Interviewer: The target is FMN reductase from Actinomycetota: MTNTSTHTVAVISGGTSEPSSTRMLADRLAARTIEFAAEKGSVVHAPVVELRPLATDIATAMTSGHRSPALQRAIDTLAAADGLIVSTPIYTAGPSGLVKSFLDVLDTDLLIARPVALAATAGSARHALVVDEQLRSTFAYLRALPIPTAVFAAPEDWADSALNRRIERAAHELVTLVLSGVGTDIRERSWTRYQHAENAAGSLIGGIELDSELMRLATGGA

The starting minibinder is: SRNLSPETRAGVARLRELIEAFRAGGGTDPDLFRRIVEVAFELVFPPTDAGGKEAVLRFPKAHEDWEHSPKDDREAIAAAVEGAQEILDLFEQ

Backbone model:
């Protein structure tokens, strides 16, 4: 069976330099995601959101509540994507503050059930578990759908075929979820139907308050 | 023994051209530096069994050191380009 569908996987890169190993890791993940999708008869577009040029805009949004046009365009790119790749450098033993700050300015319902691949770069292999210990928990709060494989690269890993195999595994997992349509199905059936089935006036689900007017706005309403 | 695909040979030729242009321009052009780093990473990753592991390890580390330096740090830039030169020399043996 041939699926000629088109999908978008937004790449969020938290690299703070140009060139950036954080961006290069994300690019390798995106390239393999595109290749696996093509093998399955599907097209994936992978627009890149570089956070470095948005750093001041993100800080302004955090402190004033106002999103610049550039920041809003980046957020719209995420909102339209069927899946995400998030790549961050490890700074001060955790995901970079730039990446965390960007996530902090997103609406809390933006990424519900969104397939996401999580990746990190660091100067030392001792940080290999930061993605699973810290970044994954942030995406759990956002109710995203992280793939099982996290990708980590210290400088020595670029010479190790194990990194390439891990990138391939992660890309295949991401393609599998994106092409399945699982995120859209969960949002349209579970969140909308739950509101109507549970409460006529509205309901609170894990800190999310679902309102018919807000739901129309979030889903492009009718 | 060494066995270079057409893609690898093209990357080696491209890296040579970029390093030569970068040095001819005074060793400061940020767009050429970016391209050198990108092609060097393409040549080292994914890794092959072609040997030269020491040079392959030094380049990513030199780039990491530059990433933690002021971006116009000429010594850090030169060290990353020297790492890329070592990769070029390895593939041209």
């Amino acid at each position: 069976m041939t699926n000629t569908s088109t999908h978008t996987v937004a790449v969020i890169s938290g690299g703070t330099s140009e060139p950036s190993s954080t961006r290069m890791l994300a690019d390798r993940l995106a390239a393999r995601t595109i290749e696996f999708a093509a093998e399955k008869g599907s097209v994936v577009h992978a627009p890149v959101v570089e956070l470095r040029p948005l750093a001041t805009d993100i800080a302004t949004a955090m402190t004033s509540g106002h999103r610049s046009p550039a920041l809003q365009r980046a957020i719209d790119t995420l909102a339209a994507a069927d899946g995400l790749i998030v790549s961050t450098p490890i700074y001060t033993a955790g995901p970079s503050g730039l990446v965390k700050s960007f996530l902090d300015v997103l609406d809390t319902d933006l990424l519900i059930a969104r397939p996401v691949a999580l990746a990190a770069t660091a100067g030392s292999a001792r940080h290999a578990l930061v993605v699973d210990e810290q970044l994954r928990s942030t995406f759990a709060y956002l109710r995203a759908l992280p793939i099982p494989t996290a990708v980590f690269a210290a400088p020595e890993d670029w010479a190790d075929s194990a990194l390439n195999r891990r990138i391939e595994r992660a890309a295949h997992e991401l393609v599998t979820l994106v092409l399945s349509g699982v995120g859209t199905d969960i949002r349209e059936r579970s969140w909308t139907r739950y509101q109507h089935a549970e409460n006529a006036a509205g309901s609170l689900i894990g800190g999310i308050e679902l309102d018919s007017e807000l739901m129309r706005l979030a889903t492009g309403g009718a | 023994s060494r066995n270079l695909s057409p893609e690898t040979r093209a990357g080696v030729a491209r890296l040579r051209e970029l390093i030569e242009a970068f040095r001819a321009g005074g060793g400061t052009d940020p767009d050429l530096f970016r391209r050198i780093v990108e092609v060097a990473f393409e040549l080292v990753f994914p890794p092959t069994d072609a040997g030269g592991k020491e040079a392959v390890l030094r380049f990513p580390k030199a780039h990491e050191d530059w990433e933690h330096s002021p971006k116009d740090d000429r010594e850090a830039i030169a060290a990353a380009v020297e790492g890329a030169q070592e990769i070029l020399d390895l593939f041209e043996q």

Designer: However plausible they seem, all structures and binding effects here are computed, not measured.

Interviewer: What does F41Y+F91L do to the binder?

Designer: Predicted affinity rises, and this becomes the baseline. In helix 2, Tyr41 rests against the target's Met24 and Trp158, as phenylalanine does. Position 91, in helix 4, has no lasting target contact with either side chain. The contacts don't explain the gain, and neither mutation can take sole credit.

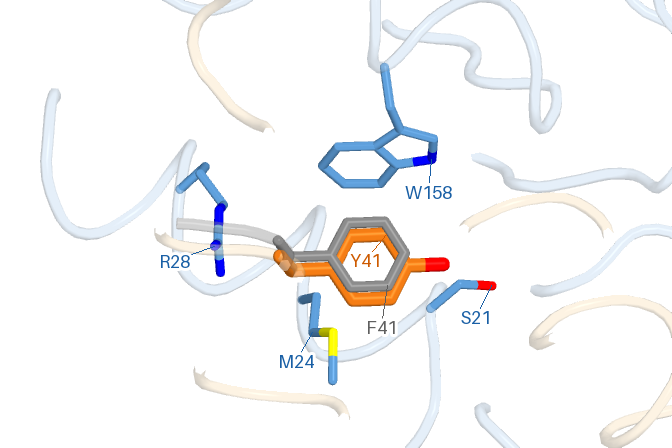
F41Y, with the old side chain gray, the new one orange, and target Ser21, Met24, Arg28 and Trp158 blue. In every panel, a dashed line is a polar contact in that particular model; the text counts only contacts that most of the models share.

Interviewer: And P47R+H63L?

Designer: It is predicted to bind worse, so the baseline stays. Loop residue 47 loses its contact with target Ala159, Asp160 and Ser161. In helix 3, leucine cannot make His63's hydrogen bond to the target's Pro19 backbone, and it loses the surrounding packing too.

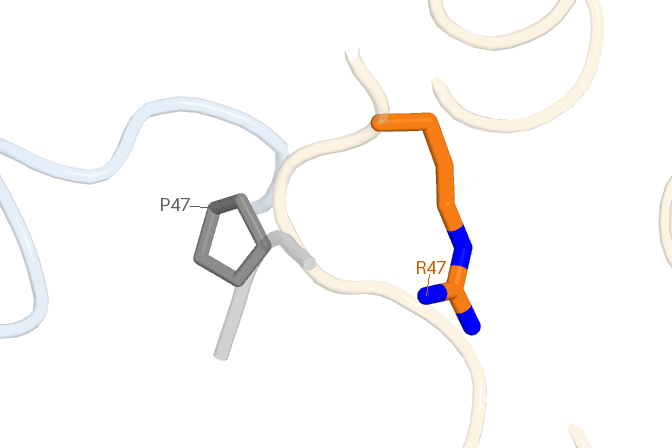
P47R, with the old binder overlaid on the new pose and no target residue near enough to draw.

Interviewer: What about V44I+H63Y?

Designer: That is expected to be a weaker binder and is dropped. Position 44 only grazes target Trp158 either way. Tyr63 hydrogen-bonds to the backbone of target Ser20 as well as Pro19, so the contacts offer no clear reason for the decline.

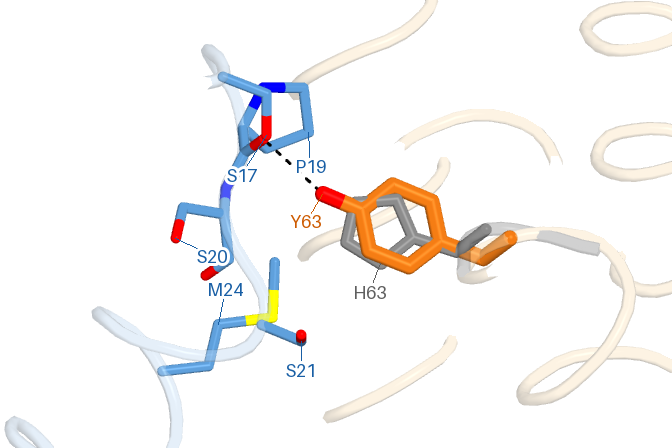
H63Y beside target Pro19, Ser20 and Ser21.

Interviewer: How does F33L+K61R fare?

Designer: Predicted affinity is about unchanged, and neither mutation is kept. Arg61 retains lysine's contact with target Pro155, adding a salt bridge to Glu156 and a hydrogen bond to the Gly123 backbone. The smaller Leu33 largely loses target Pro19, perhaps offsetting those gains.

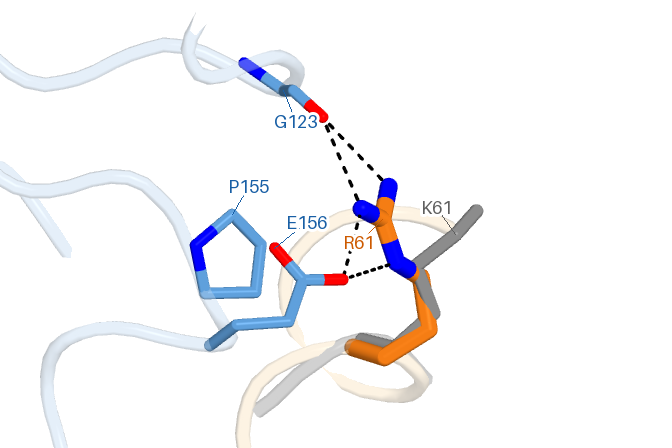
K61R with target Gly123, Pro155 and Glu156.

Interviewer: What happens with E38D+P60K?

Designer: It is level by the score, so the baseline stands. Position 38 remains at the fringe of the interface. In helix 3, Lys60 keeps proline's packing against target Pro155 and Trp158 and adds a hydrogen bond to Ser21, without net benefit.

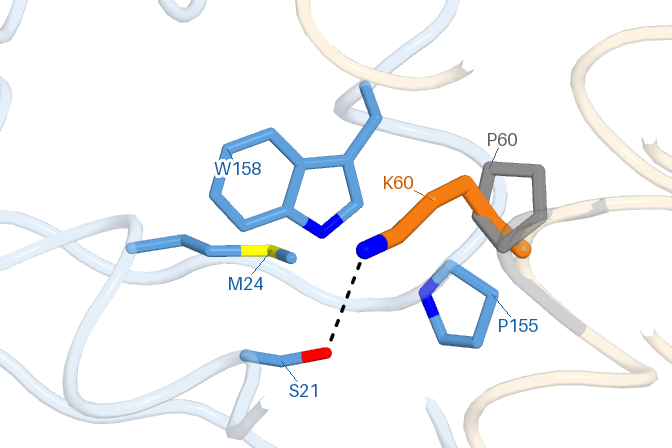
P60K among target Ser21, Met24, Pro155 and Trp158.

Interviewer: And E42Q+P60W?

Designer: It is predicted to bind about equally well and is set aside. Gln42 loses glutamate's faint contact with target Arg28. The bulky Trp60 extends to target Met24, while the binder's His63 loses its hydrogen bond.

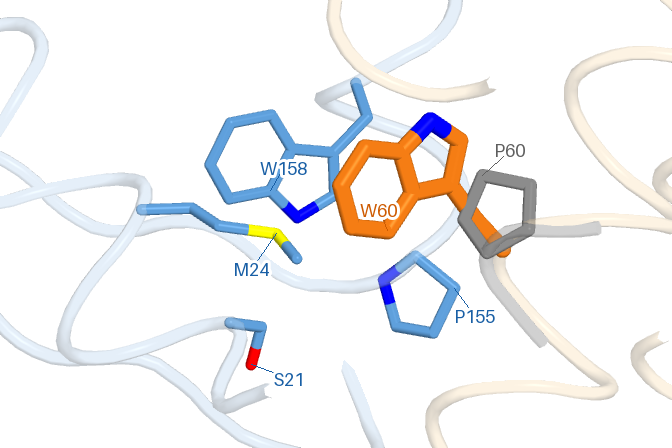
P60W near target Ser21, Met24, Pro155 and Trp158.

Interviewer: What does F33Y+Y41M give?

Designer: Predicted affinity holds steady, as does the baseline. Tyr33 still lies against target Pro19, and Met41 against target Met24 and Trp158, suggesting that this hydrophobic patch doesn't require a ring. Elsewhere, the binder's His63 loses its hydrogen bond and some packing.

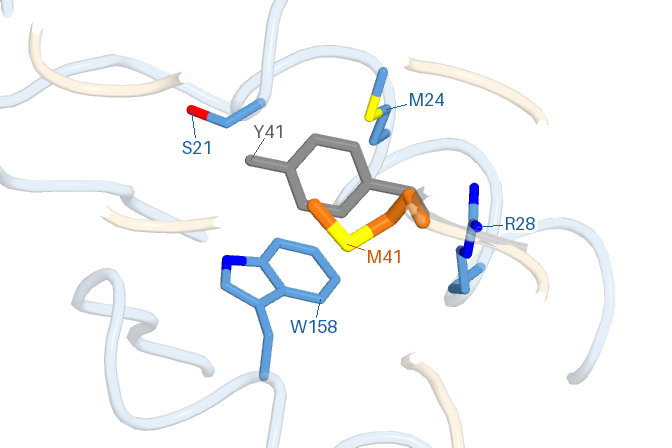
Y41M beside target Ser21, Met24, Arg28 and Trp158.

Interviewer: How about E42W+E64M?

Designer: The pair is about even by the score and isn't retained. Trp42, like glutamate, only brushes target Arg28. In helix 3, Met64 gives up a hydrogen bond to the target's Gly123 backbone, touching Ala122 instead and staying against Pro155.

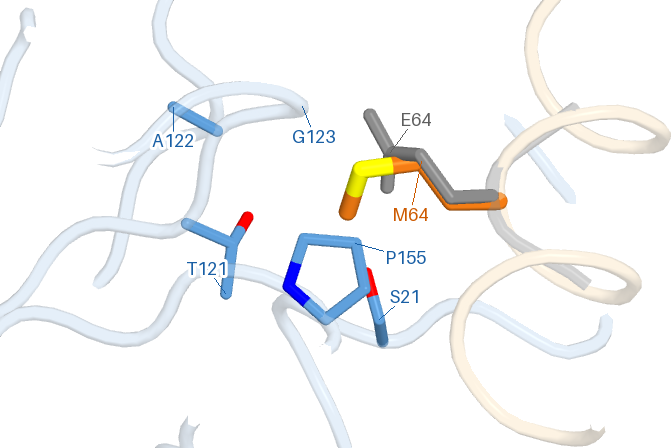
E64M with target Ala122, Gly123 and Pro155.

Interviewer: And E38R+E64W?

Designer: It is expected to be a comparable binder, so nothing carries forward. Arg38 reaches target Met24 more fully than glutamate does. Trp64 spreads onto target Tyr91, Thr121 and Ala122 but loses the Gly123 hydrogen bond. Broader contact brings no evident advantage here.

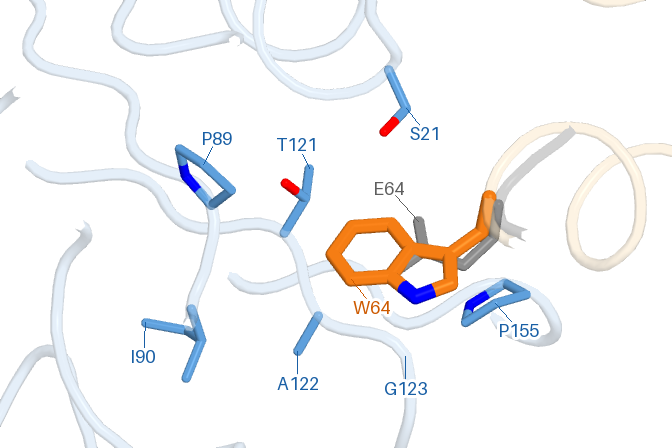
E64W near target Thr121, Ala122, Gly123 and Pro155.

Interviewer: What comes of V44F+P60D?

Designer: Predicted affinity falls sharply, and the pair is discarded. Yet Phe44 gains packing against target Arg28 and Trp158, and Asp60 adds a hydrogen bond to that tryptophan. Stripping water from a carboxylate beside target Pro155 and Trp158 may be costly, or the larger Phe44 may disturb the fit, since the binder's Pro47 loses contacts.

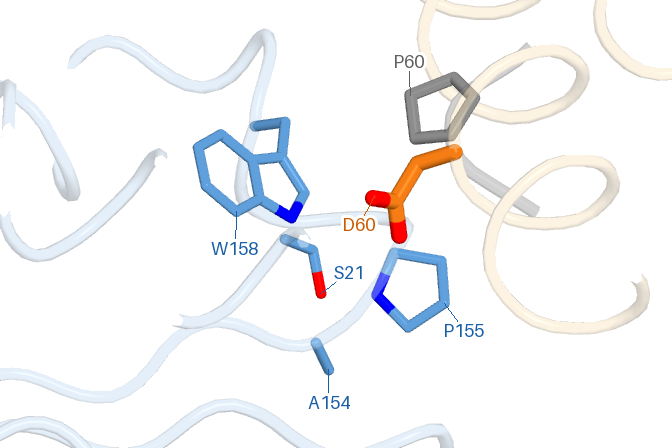
P60D among target Ser21, Ala154, Pro155 and Trp158.

Interviewer: What about Y41W+H63Q?

Designer: It is inferior by the score and isn't kept. Trp41 covers the same target residues as tyrosine. Gln63, however, only skims target Pro19, Ser20 and Ser21, without histidine's hydrogen bond, and the binder's Glu67 loses its bond to target Ser17. That loosening may explain the result.

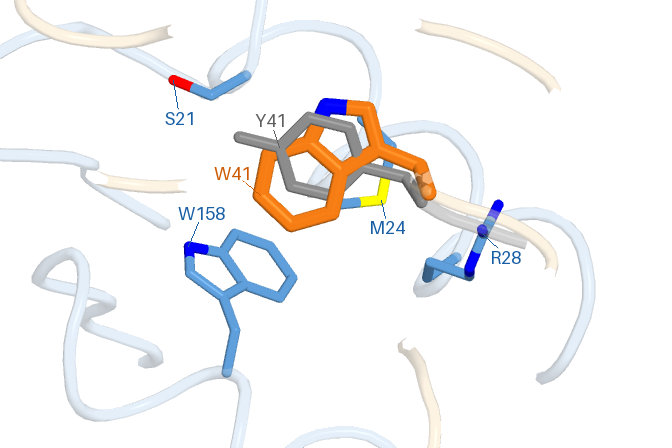
Y41W with target Ser21, Met24, Arg28 and Trp158.

Interviewer: And H63Q+E64P?

Designer: It is predicted to bind far worse and is rejected. No reliable bound arrangement emerges, so its contacts can't be read. Both replaced residues hydrogen-bond to the target's backbone in the baseline, and proline at 64 may also distort helix 3.

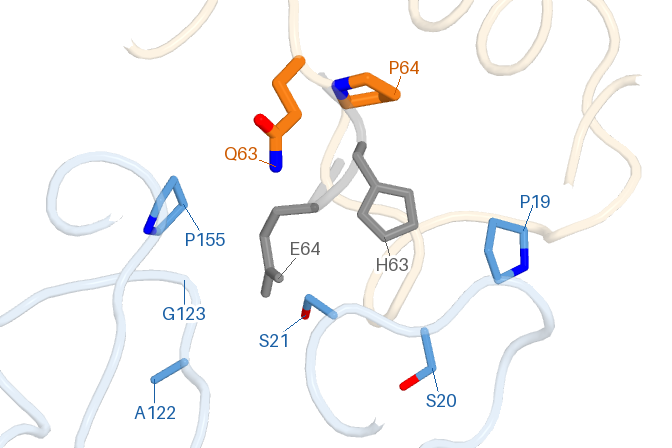
H63Q+E64P overlaid on the earlier design's pose, near target Pro19, Ser20, Ser21, Gly123 and Pro155.

Interviewer: How does F33L+F45Y do?

Designer: Predicted affinity falls, leaving the baseline in place. Leu33 again nearly loses target Pro19. Loop residue Tyr45 keeps phenylalanine's contacts and adds a hydrogen bond to target Asn164. Either the lost packing or a hydroxyl in a largely hydrophobic site could be responsible.

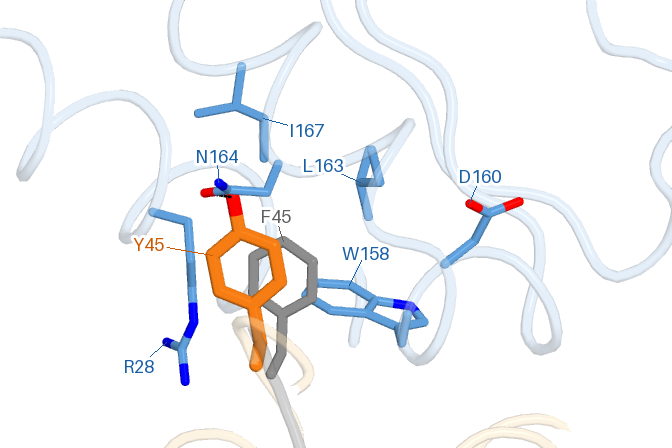
F45Y among target Arg28, Trp158, Leu163, Asn164 and Ile167.

Interviewer: What does E42D+P60A do?

Designer: It is expected to be a stronger binder and becomes the baseline. Where glutamate hardly meets target Arg28, the shorter Asp42 forms a salt bridge. Ala60 keeps target Pro155 but leaves Trp158, while binder Lys53, Val56 and Leu57 gain contacts with target Ala159, Trp158 and Pro155, respectively. Small, helix-friendly alanine may let helix 3 settle, though the trial doesn't separate the two mutations.

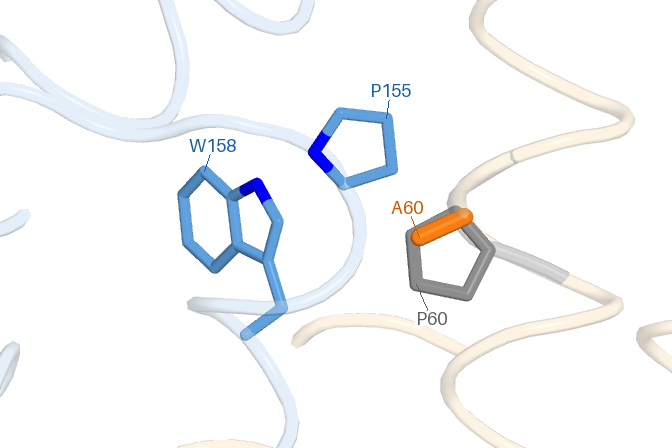
P60A beside target Pro155 and Trp158.

Interviewer: And K61Y+H63Y on that baseline?

Designer: Predicted affinity hardly moves, so neither is adopted. Tyr61 adds a hydrogen bond to target Glu156, and Tyr63 adds one to the target's Ser20 backbone. Binder Val56 and Leu57 lose their newly gained contacts, possibly cancelling any benefit.

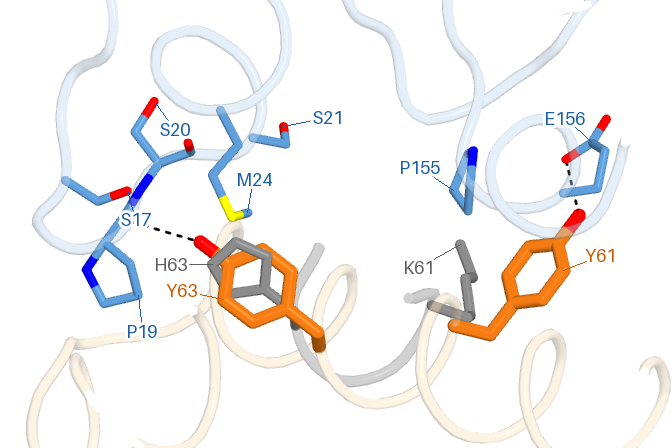
K61Y+H63Y with target Pro19, Ser20, Met24, Pro155 and Glu156.

Interviewer: What about R34L+F45M?

Designer: That is expected to be a much weaker binder and is dropped. Leu34 still touches target Glu18 and Pro19 but cannot form arginine's salt bridge to Glu18. Met45 leaves the site that phenylalanine fills around target Trp158, Leu163 and Ile167, and the binder's Asp42 loses its salt bridge too. These losses probably add up.

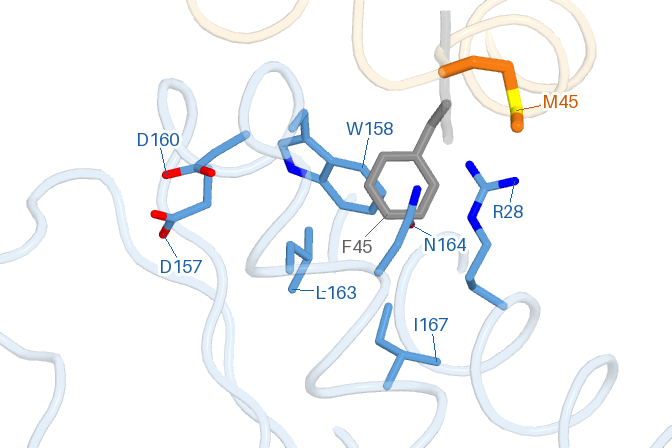
F45M near target Arg28, Trp158, Leu163, Asn164 and Ile167.

Interviewer: How does F33Y+K71Y fare?

Designer: It is predicted to bind worse, so the baseline stays. Tyr33 keeps target Pro19, but loop residue Tyr71 loses lysine's contact with target Ser17. The binder's His63 also loses its hydrogen bond and some packing, although the same happens with F33Y+Y41M at no net cost.

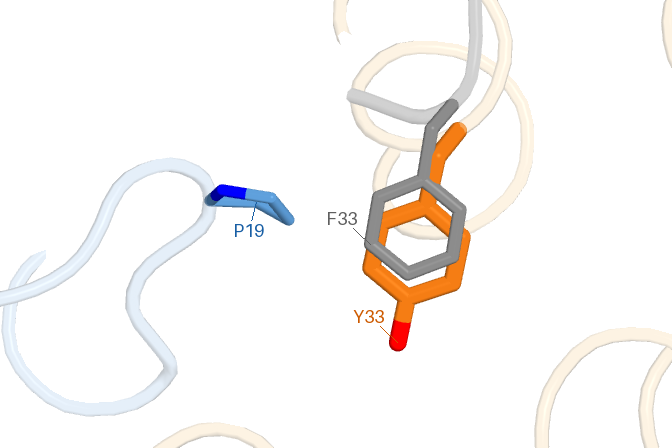
F33Y beside target Pro19.

Interviewer: Which design is best overall?

Designer: The one carrying F41Y+E42D+P60A+F91L, which is predicted to bind far better than the start: SRNLSPETRAGVARLRELIEAFRAGGGTDPDLFRRIVEVAYDLVFPPTDAGGKEAVLRFAKAHEDWEHSPKDDREAIAAAVEGAQEILDLLEQ

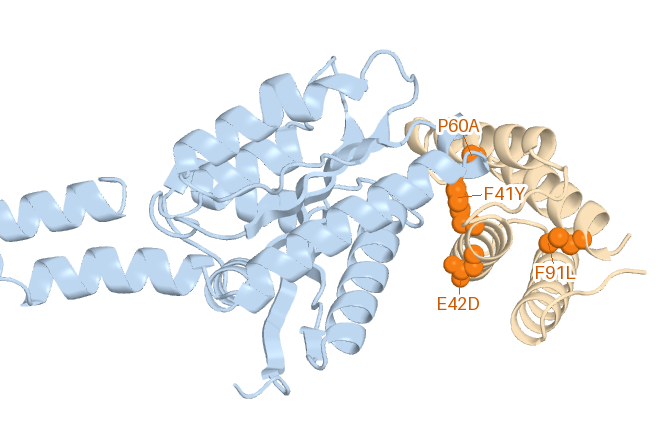
The final complex, with the target pale blue, the binder pale orange and the mutated side chains as orange spheres.

Interviewer: So what does this target want from a binder?

Designer: The predictions favor hydrophobic cover around target Trp158: phenylalanine at binder position 45, tyrosine or a similarly large, mostly nonpolar residue at 41, and Pro47, Val56, Leu57 and a small Ala60 along the neighbouring stretch. They also favor complementary charges, with binder Arg34 facing target Glu18 and binder Asp42 facing target Arg28.

Along the target's Ser17 to Ser21 segment, they favor binder Phe33 and Trp66 for packing, His63 and Glu67 for hydrogen bonds, and Lys71 alongside.

Because the mutations come in pairs, individual preferences are inferences. Still, the predictions argue against leucine or glutamine at binder position 63, proline at 64, Phe44 combined with Asp60, and replacing Arg34 and Phe45 together. Extra bulk or hydrogen bonds at 60, 61 and 64 bring no net predicted gain in the pairs tried.